# A nanobody interface with a bacterial plasmid maintenance system killer protein

The target is a bacterial plasmid maintenance system killer protein.

Target sequence: MIRSFADRDTERLWRRERVASIDPKVQKAAIWKLKMLDAAPTLDTLRVPPGNRLEALNGDREGQFSIRVNDQWRLCFIWNHGGVEDVELVDYH

Starting nanobody, numbered sequentially along the chain: QLQLVESGGGLVQAGGSMRLSCAASRNFRYLDVGWHRQAPGKQRELVAKIFGESTEYADSVKGRFTISRDNTKNTVYLQMNSLKVEDTAVYYCAAYSRSILRSYWGQGTQVTVSS

In silico complex, binder last:
Amino acid sequence: MIRSFADRDTERLWRRERVASIDPKVQKAAIWKLKMLDAAPTLDTLRVPPGNRLEALNGDREGQFSIRVNDQWRLCFIWNHGGVEDVELVDYH
Amino acid sequence: QLQLVESGGGLVQAGGSMRLSCAASRNFRYLDVGWHRQAPGKQRELVAKIFGESTEYADSVKGRFTISRDNTKNTVYLQMNSLKVEDTAVYYCAAYSRSILRSYWGQGTQVTVSS
Repeated sequence: MIRSFADRDTERLWRRERVASIDPKVQKAAIWKLKMLDAAPTLDTLRVPPGNRLEALNGDREGQFSIRVNDQWRLCFIWNHGGVEDVELVDYH
Repeated sequence: QLQLVESGGGLVQAGGSMRLSCAASRNFRYLDVGWHRQAPGKQRELVAKIFGESTEYADSVKGRFTISRDNTKNTVYLQMNSLKVEDTAVYYCAAYSRSILRSYWGQGTQVTVSS
């Protein structure tokens, strides 16, 4: 279950609001991945489908994980006791 | 890679207050961060920790100590009020990464409470 968002644009996507700075195809894909995050019973369930490319992050994002939205965008988040916190859609060029 | 540097320790009279700071060399926003202390001849013990918005305190400091975090300064604080002689110890800042299961420790700062 998603408990919090790290930025307003990601929260607005979850609420099904239009975010003008983000390509509509990316928004649609991100919403699908956000539903996966919300429904995940364990962190390991996010390894399926393998296209999620679940990854533990390092550096300034150490403590977070990510799943892939497409070649450019990822959802970054904290996993905490069956919940997902500080969810952020991030441009990973 | 992550370095933690404590400051703010020193001598204070019983009943007084003191604020410790722990500066991180990079963003530690997503880490479990806390304070431990070690008195002479005793084992190191958890004092307070913060992860996200959740905080936890040792029973001996509840109501007197407050942990807080300023992510814009990459700094965590320990506000210590109503200090007792028993609070005399070296205080260590520590961070724990739940994602890679790694701990980071500062070098410690001395707090001495005189009666």

All structures and outcomes here are computed predictions, and none has been confirmed by experiment.

## The binder's CDR3 and CDR2 loops

The first round makes Ser97His + Ser99Gly in the binder's CDR3. Ser97 lies against target Glu62 and hydrogen-bonds to it, while Ser99 bonds to the backbone of target Gly63 and touches Gly63 and Phe65. With this pair, the binder likely ranks below the reference, meaning the best design so far, here the starting one. The variant has no reliable pose. Histidine may crowd Glu62, and glycine has no hydroxyl to offer, but the effects cannot be separated.

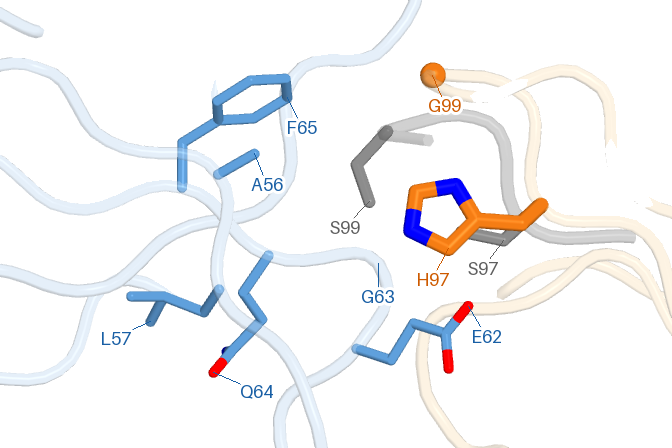
Ser97His + Ser99Gly is laid onto the earlier pose near target Glu62, Gly63 and Phe65, with old side chains gray, new ones orange and target residues blue. The close-ups each come from a single predicted structure, whose polar contacts are dashed; the description keeps to bonds found in a majority of the models.

Phe51Glu + Gly52Arg alters CDR2, where Phe51 rests on the target's strand residues Ile78 and Asn80 and Gly52 has no stable contact. The prediction places this pair below the reference. Its position on the target is uncertain. Trading an aromatic ring for a carboxylate beside the nonpolar Ile78 is a plausible cost, though the arginine may contribute.

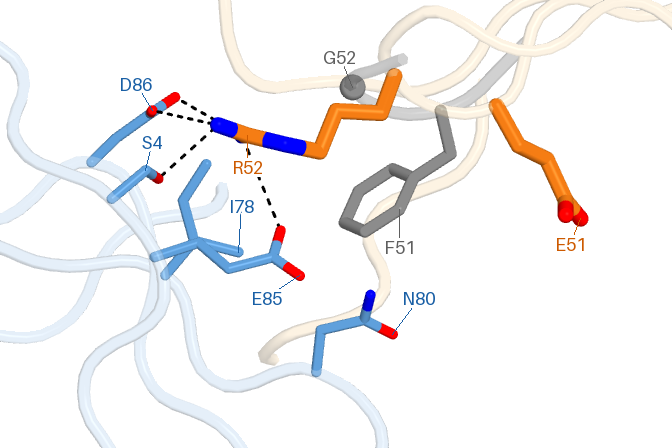
Phe51Glu + Gly52Arg is shown with target Ile78, Asn80, Glu85 and Asp86.

Glu53Ser replaces a CDR2 glutamate that has no lasting contact with the target. Introduced into this binder, it is a predicted improvement for binding, and the variant becomes the reference. Ser53 hydrogen-bonds to target Glu85 through both backbone and side chain. Target Asn80 also switches its hydrogen bond from binder Arg98 to binder Ser54. Removing a negative charge probably lets the loop approach Glu85, where a small hydroxyl makes a suitable partner.

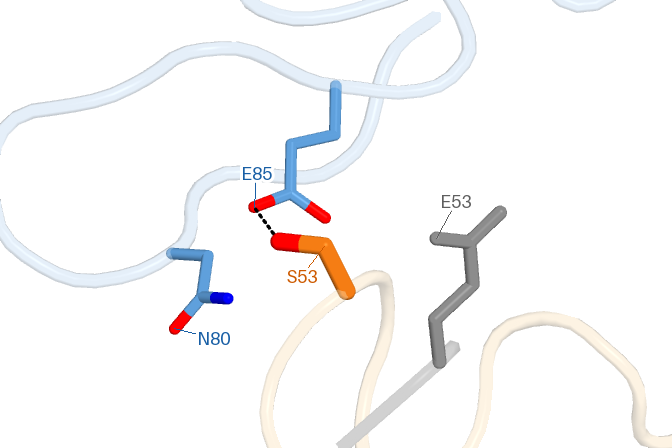
Glu53Ser is shown with target Asn80 and Glu85.

## Where the target's loop meets its strands

Tyr30Arg changes a CDR1 residue that spans target Arg61, Gly63, Gln64 and Ile78. With arginine here, the binder likely ranks far below the reference. No dependable pose emerges. The broad tyrosine ring seems to cover this junction in a way that a flexible, charged chain cannot, and target Arg61 may also repel the new charge.

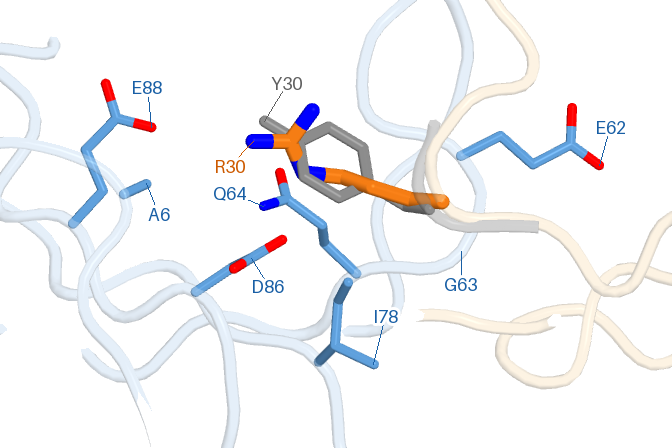
Tyr30Arg appears among target Glu62, Gly63, Gln64 and Ile78.

## CDR2 beside target Asn80 and Glu85

The next round combines Gly52Arg + Ser54Asp. In the reference, Gly52 only grazes target Ile78 and Glu85, and Ser54 hydrogen-bonds to target Asn80. Modelling against the target places the pair about level with the reference, and it is not carried forward. Arg52 lies on Ile78 and forms salt bridges with target Glu85 and Asp86, but Asp54 finds no steady partner and binder Ser53 loses its bonds to Glu85. Asn80 returns to binder Arg98. The new charge pairs appear to replace the earlier hydrogen bonds without a net gain.

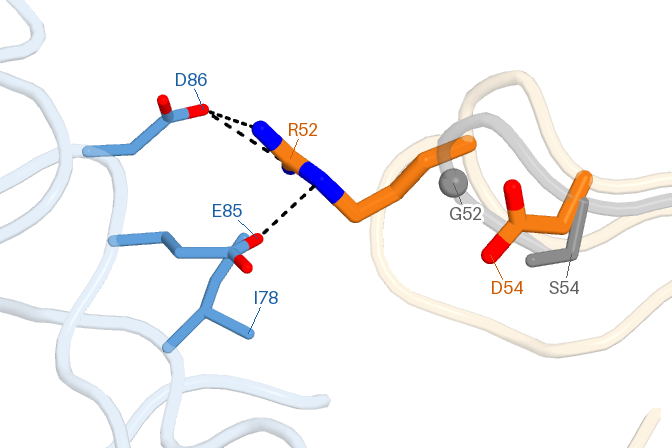
Gly52Arg + Ser54Asp is shown near target Ile78, Glu85 and Asp86, with the old binder laid onto the new pose.

Ser53Thr adds a methyl group to the serine that bonds to target Glu85. In this binder, the change is a predicted setback for binding. Thr53 has no stable contact despite keeping a hydroxyl, and target Asn80 again passes from binder Ser54 to Arg98. Branching close to the backbone probably disfavors the loop shape that reaches Glu85.

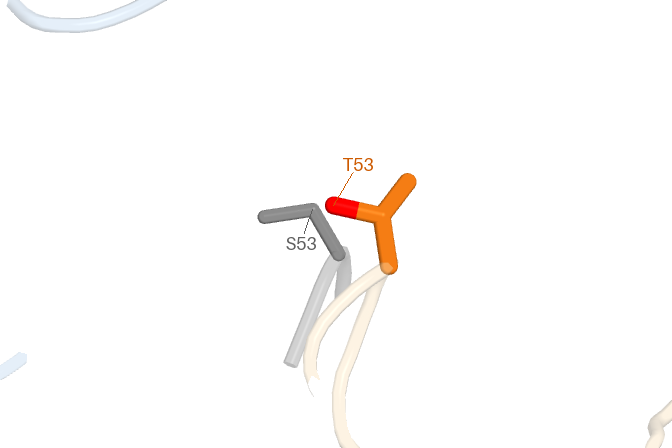
Ser53Thr is shown with the old binder laid onto the new pose and no target residue close enough to draw.

Ser54Thr makes the same substitution one position along, at the serine bonded to target Asn80. With it, the binder likely ranks above the reference, and the change is kept alongside Ser53. Thr54 retains the bond to Asn80, so the contacts alone do not explain the gain. Threonine's more restricted side chain may hold the hydroxyl in a useful orientation.

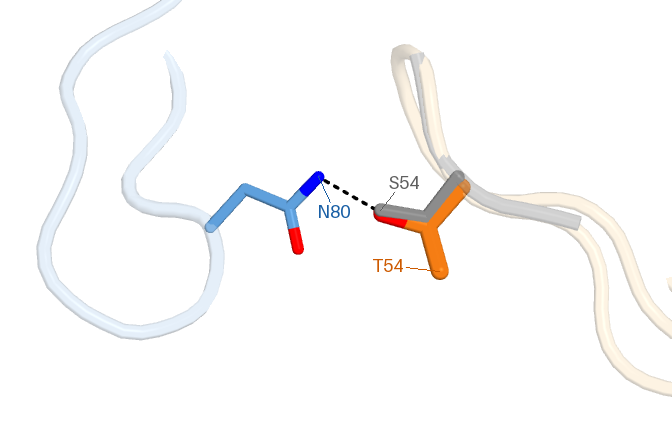
Ser54Thr is shown beside target Asn80.

## Around target Phe65 and Ile78

Ser99Asn changes a CDR3 serine that now touches target Ala56, Gly63 and Phe65 and bonds to the backbones of Leu57 and Gly63. The calculation places it roughly level with the reference, so serine stays. Asn99 preserves those contacts and adds a bond to the backbone of target Gln64. A small amide seems to fit, although the cost of removing water from it may cancel the extra bond.

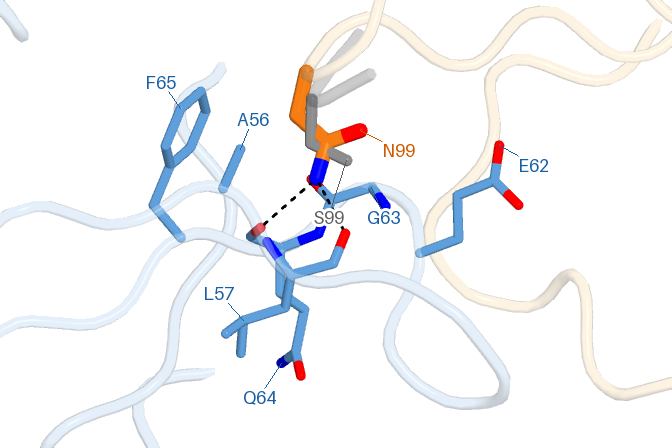
Ser99Asn appears with target Ala56, Leu57, Gly63, Gln64 and Phe65.

Phe51Glu + Ser53Asp places acidic side chains in CDR2. Phe51 rests on target Ile78 and Asn80, with its backbone now bonded to Asn80, and Ser53 bonds to target Glu85. Together, the changes are a large predicted setback for binding. The model cannot place this variant with confidence. Lost nonpolar contact and repulsion from Glu85 are both reasonable explanations, and this round does not distinguish them.

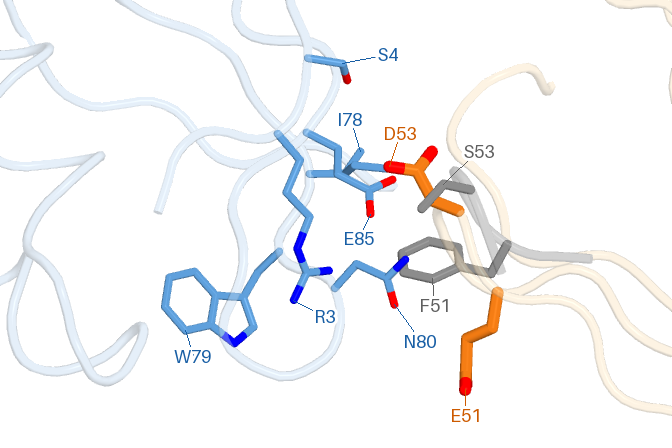
Phe51Glu + Ser53Asp is laid onto the earlier pose near target Ile78, Asn80 and Glu85.

Asp32Val + Arg98Val replaces charged residues in CDR1 and CDR3. Asp32 has no stable target contact, and Arg98 only brushes target Phe65, Trp79 and Asn80. With both valines, the binder likely ranks above the reference, and both are carried forward. Val32 remains without a steady contact, and Val98 makes only glancing contact with target Gly63 and Phe65. These contacts do not account for the result. Valine might steady the loops or spare the partial burial of a charge, but neither change can be credited alone.

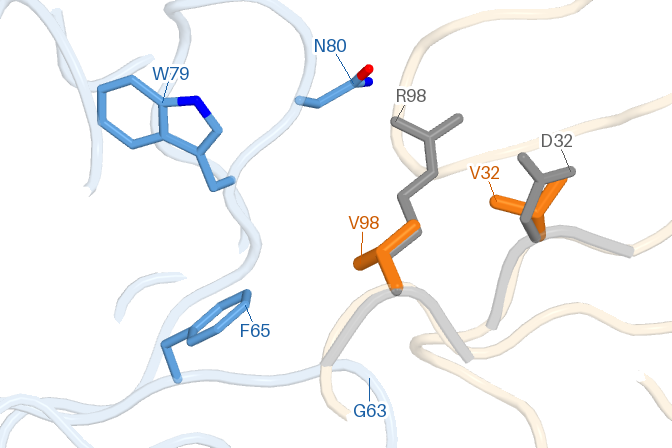
Asp32Val + Arg98Val is shown with target Gly63, Phe65, Trp79 and Asn80.

## CDR1 and CDR3 around the target's Glu62 loop

Ser97Lys replaces a serine that touches and hydrogen-bonds to target Glu62. Modelling puts the variant far below the reference. It has no trustworthy pose, even though lysine could in principle pair with glutamate. Together with the earlier pair containing histidine, this suggests that position 97 has room only for a short side chain.

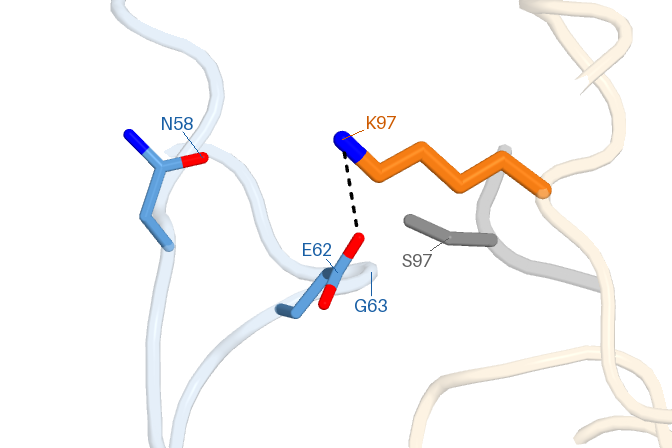
Ser97Lys appears beside target Asn58, Glu62 and Gly63.

Tyr30Asp returns to the ring that covers target Arg61, Gly63, Gln64 and Ile78. Introduced here, aspartate is expected to be a large setback for binding. The pose is unresolved. Aspartate is probably too short to cover this surface, and it brings a negative charge toward an acidic loop. Since arginine also fares poorly, loss of the ring is the simplest shared explanation.

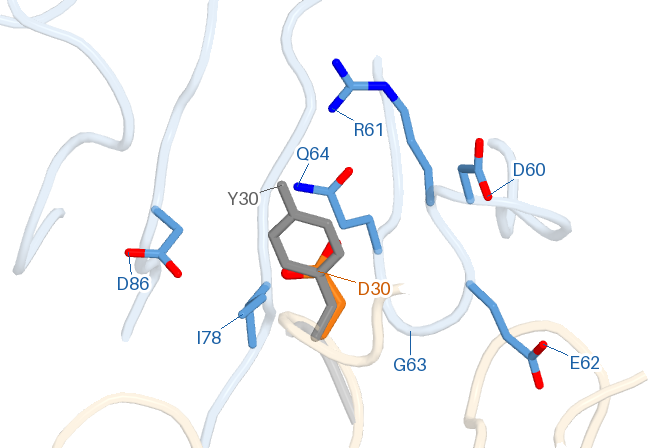
Tyr30Asp is laid onto the earlier pose among target Arg61, Gly63, Gln64 and Ile78.

Arg29Ile changes the neighboring CDR1 residue, which has no persistent contact with the target. With isoleucine here, the binder likely ranks far below the reference. No reliable pose is found, and direct contacts offer no explanation. Arg29 may support the loop shape that presents binder Tyr30, or its charge may complement the acidic site from a distance.

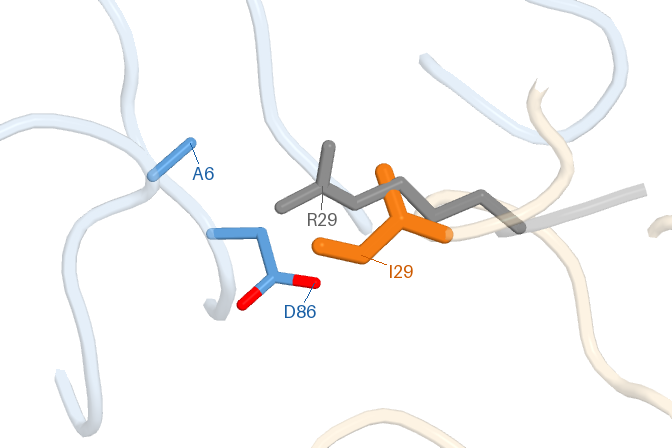
Arg29Ile is shown with target Ala6 and Asp86.

Tyr104Asn replaces a CDR3 tyrosine that lies against target Glu62 and hydrogen-bonds to it. The prediction places this change far below the reference. Asn104 makes no stable contact, binder Ser97 loses its bond to Glu62, and binder Ser99 loses touch with target Ala56 and the Leu57 backbone. The tyrosine's length and rigid ring probably help seat the rest of CDR3 as well as reaching Glu62.

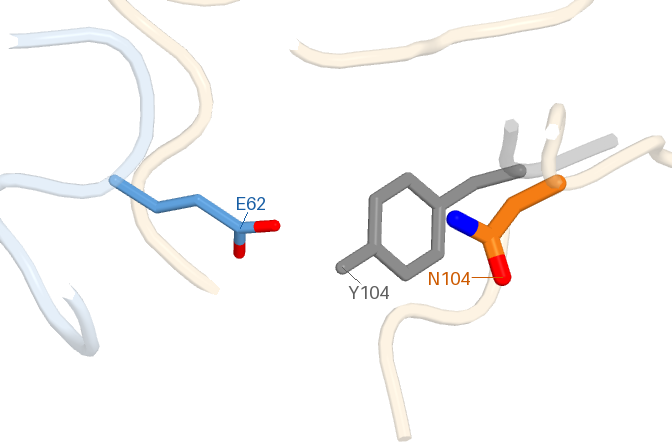
Tyr104Asn is shown beside target Glu62.

## CDR2 against the target's strand

Phe51Asp changes, on its own, the residue that rests on target Ile78 and Asn80 and bonds to Asn80 through its backbone. In this binder, it is a large predicted setback for binding. The variant cannot be positioned reliably. A short carboxylate is presumably a poor cover for Ile78, which agrees with both pairs containing Phe51Glu. Only acidic replacements have been tried, so the lost ring and the added charge remain entangled.

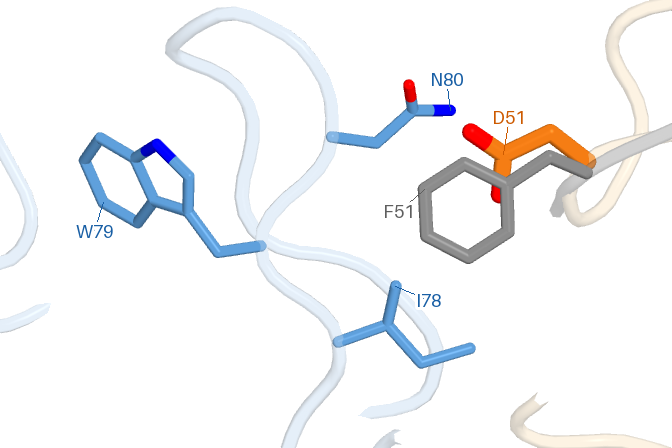
Phe51Asp is laid onto the earlier pose beside target Ile78, Trp79 and Asn80.

Gly52Lys adds a long, positive side chain where glycine now skims target Asn80 and Glu85. With lysine, the binder likely ranks far below the reference. Lys52 forms salt bridges with target Glu85 and Asp86, but binder Phe51 loses its backbone bond to Asn80 and binder Ser53 loses its bonds to Glu85. As in Gly52Arg + Ser54Asp, salt bridges seem to come at the expense of the loop's close fit. That pair may hold level because arginine also lies on target Ile78, though its other residues differ too.

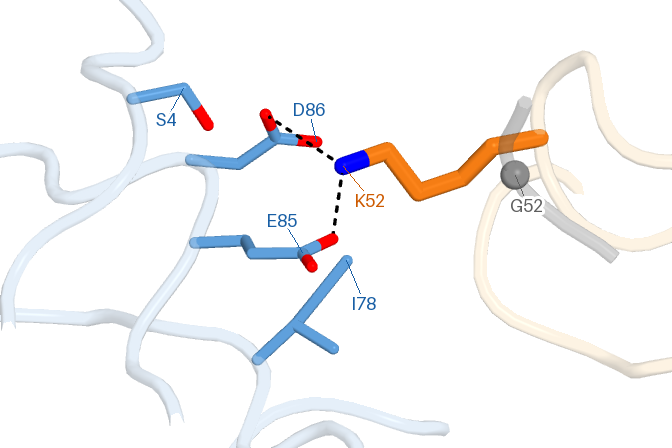
Gly52Lys is shown near target Ile78, Glu85 and Asp86, with the old binder laid onto the new pose.

## The flanks of the target's Glu62 loop

Arg26His replaces a CDR1 arginine that bonds to the backbone of target Gly59 and forms a salt bridge with target Glu62. The computed ranking puts it about level with the reference, which keeps its arginine. His26 has no steady target contact. The arginine's interactions therefore seem to add little, perhaps because water competes for them and other binder residues already engage Glu62.

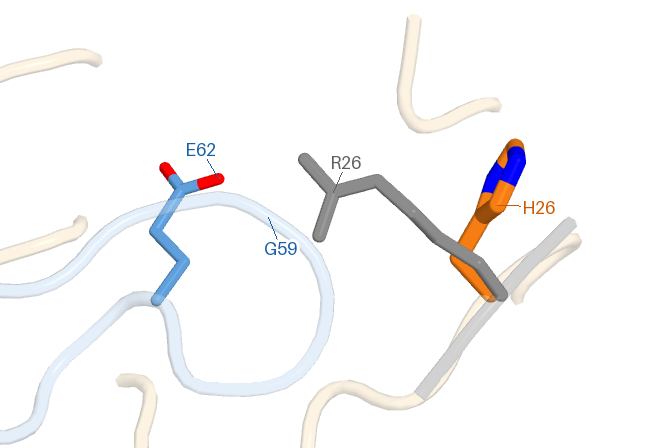
Arg26His appears with target Gly59 and Glu62.

Ser99Trp changes the serine that touches target Ala56, Gly63 and Phe65 and bonds to the Leu57 and Gly63 backbones. Introduced into this binder, tryptophan is a predicted setback for binding. Trp99 lies against target Leu43, Phe65 and Trp79, but the backbone bonds disappear, and binder Ser97 and Ile100 lose contact with target Glu62. The large ring appears to reach its nonpolar patch by displacing CDR3, whereas serine and asparagine fit in place.

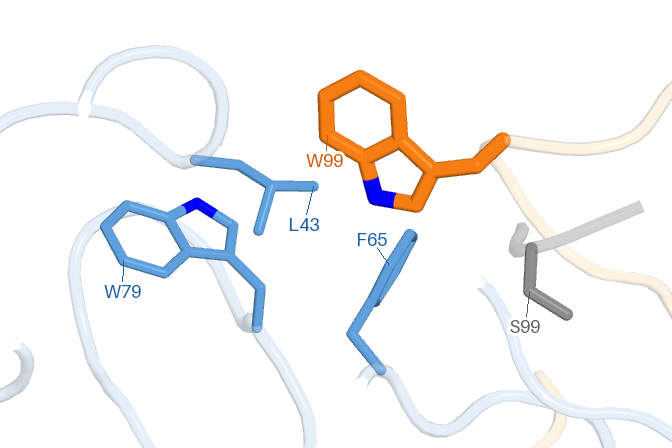
Ser99Trp is shown near target Leu43, Phe65 and Trp79, with the old binder laid onto the new pose.

## The interface as a whole

The best design of the series carries Asp32Val + Glu53Ser + Ser54Thr + Arg98Val. It is predicted to rank far above the starting nanobody, and its interface is modelled with moderate confidence.

Final sequence: QLQLVESGGGLVQAGGSMRLSCAASRNFRYLVVGWHRQAPGKQRELVAKIFGSTTEYADSVKGRFTISRDNTKNTVYLQMNSLKVEDTAVYYCAAYSVSILRSYWGQGTQVTVSS

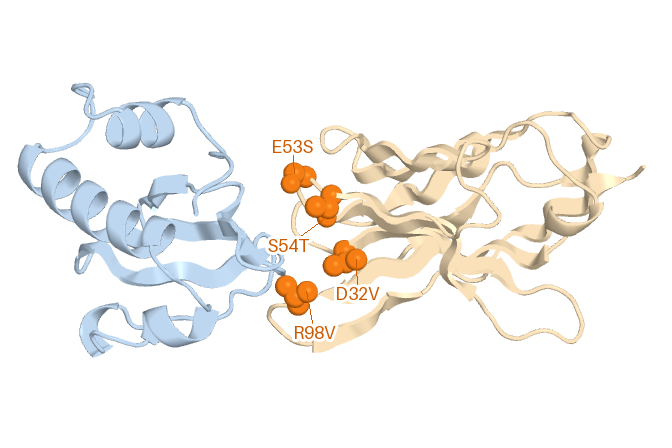
The whole final complex is shown with the target pale blue, the binder pale orange and the side chains that differ from the start as orange spheres.

The predictions favor aromatic side chains at binder positions 30, 51 and 104. Tyr30 covers the junction of the target's loop and strands, Phe51 rests on target Ile78 and Asn80, and Tyr104 holds target Glu62, which binder Leu31 and Ile100 also touch. Around them, the favored side chains are small and polar: Ser97 for target Glu62, serine or asparagine at 99 for the target's loop backbone, Ser53 for target Glu85 and Thr54 for target Asn80. The predictions also favor keeping the binder's Gly52 and Arg29 and taking the valines at 32 and 98 as a pair, while position 26 accepts histidine as readily as arginine.

They disfavor charged replacements for the rings at binder positions 30 and 51, a short side chain at 104, an acidic or branched one at 53, and bulk at 97 or 99. New salt bridges or nonpolar contacts bring no predicted gain here when they displace the hydrogen bonds that seat CDR2 and CDR3 against the target.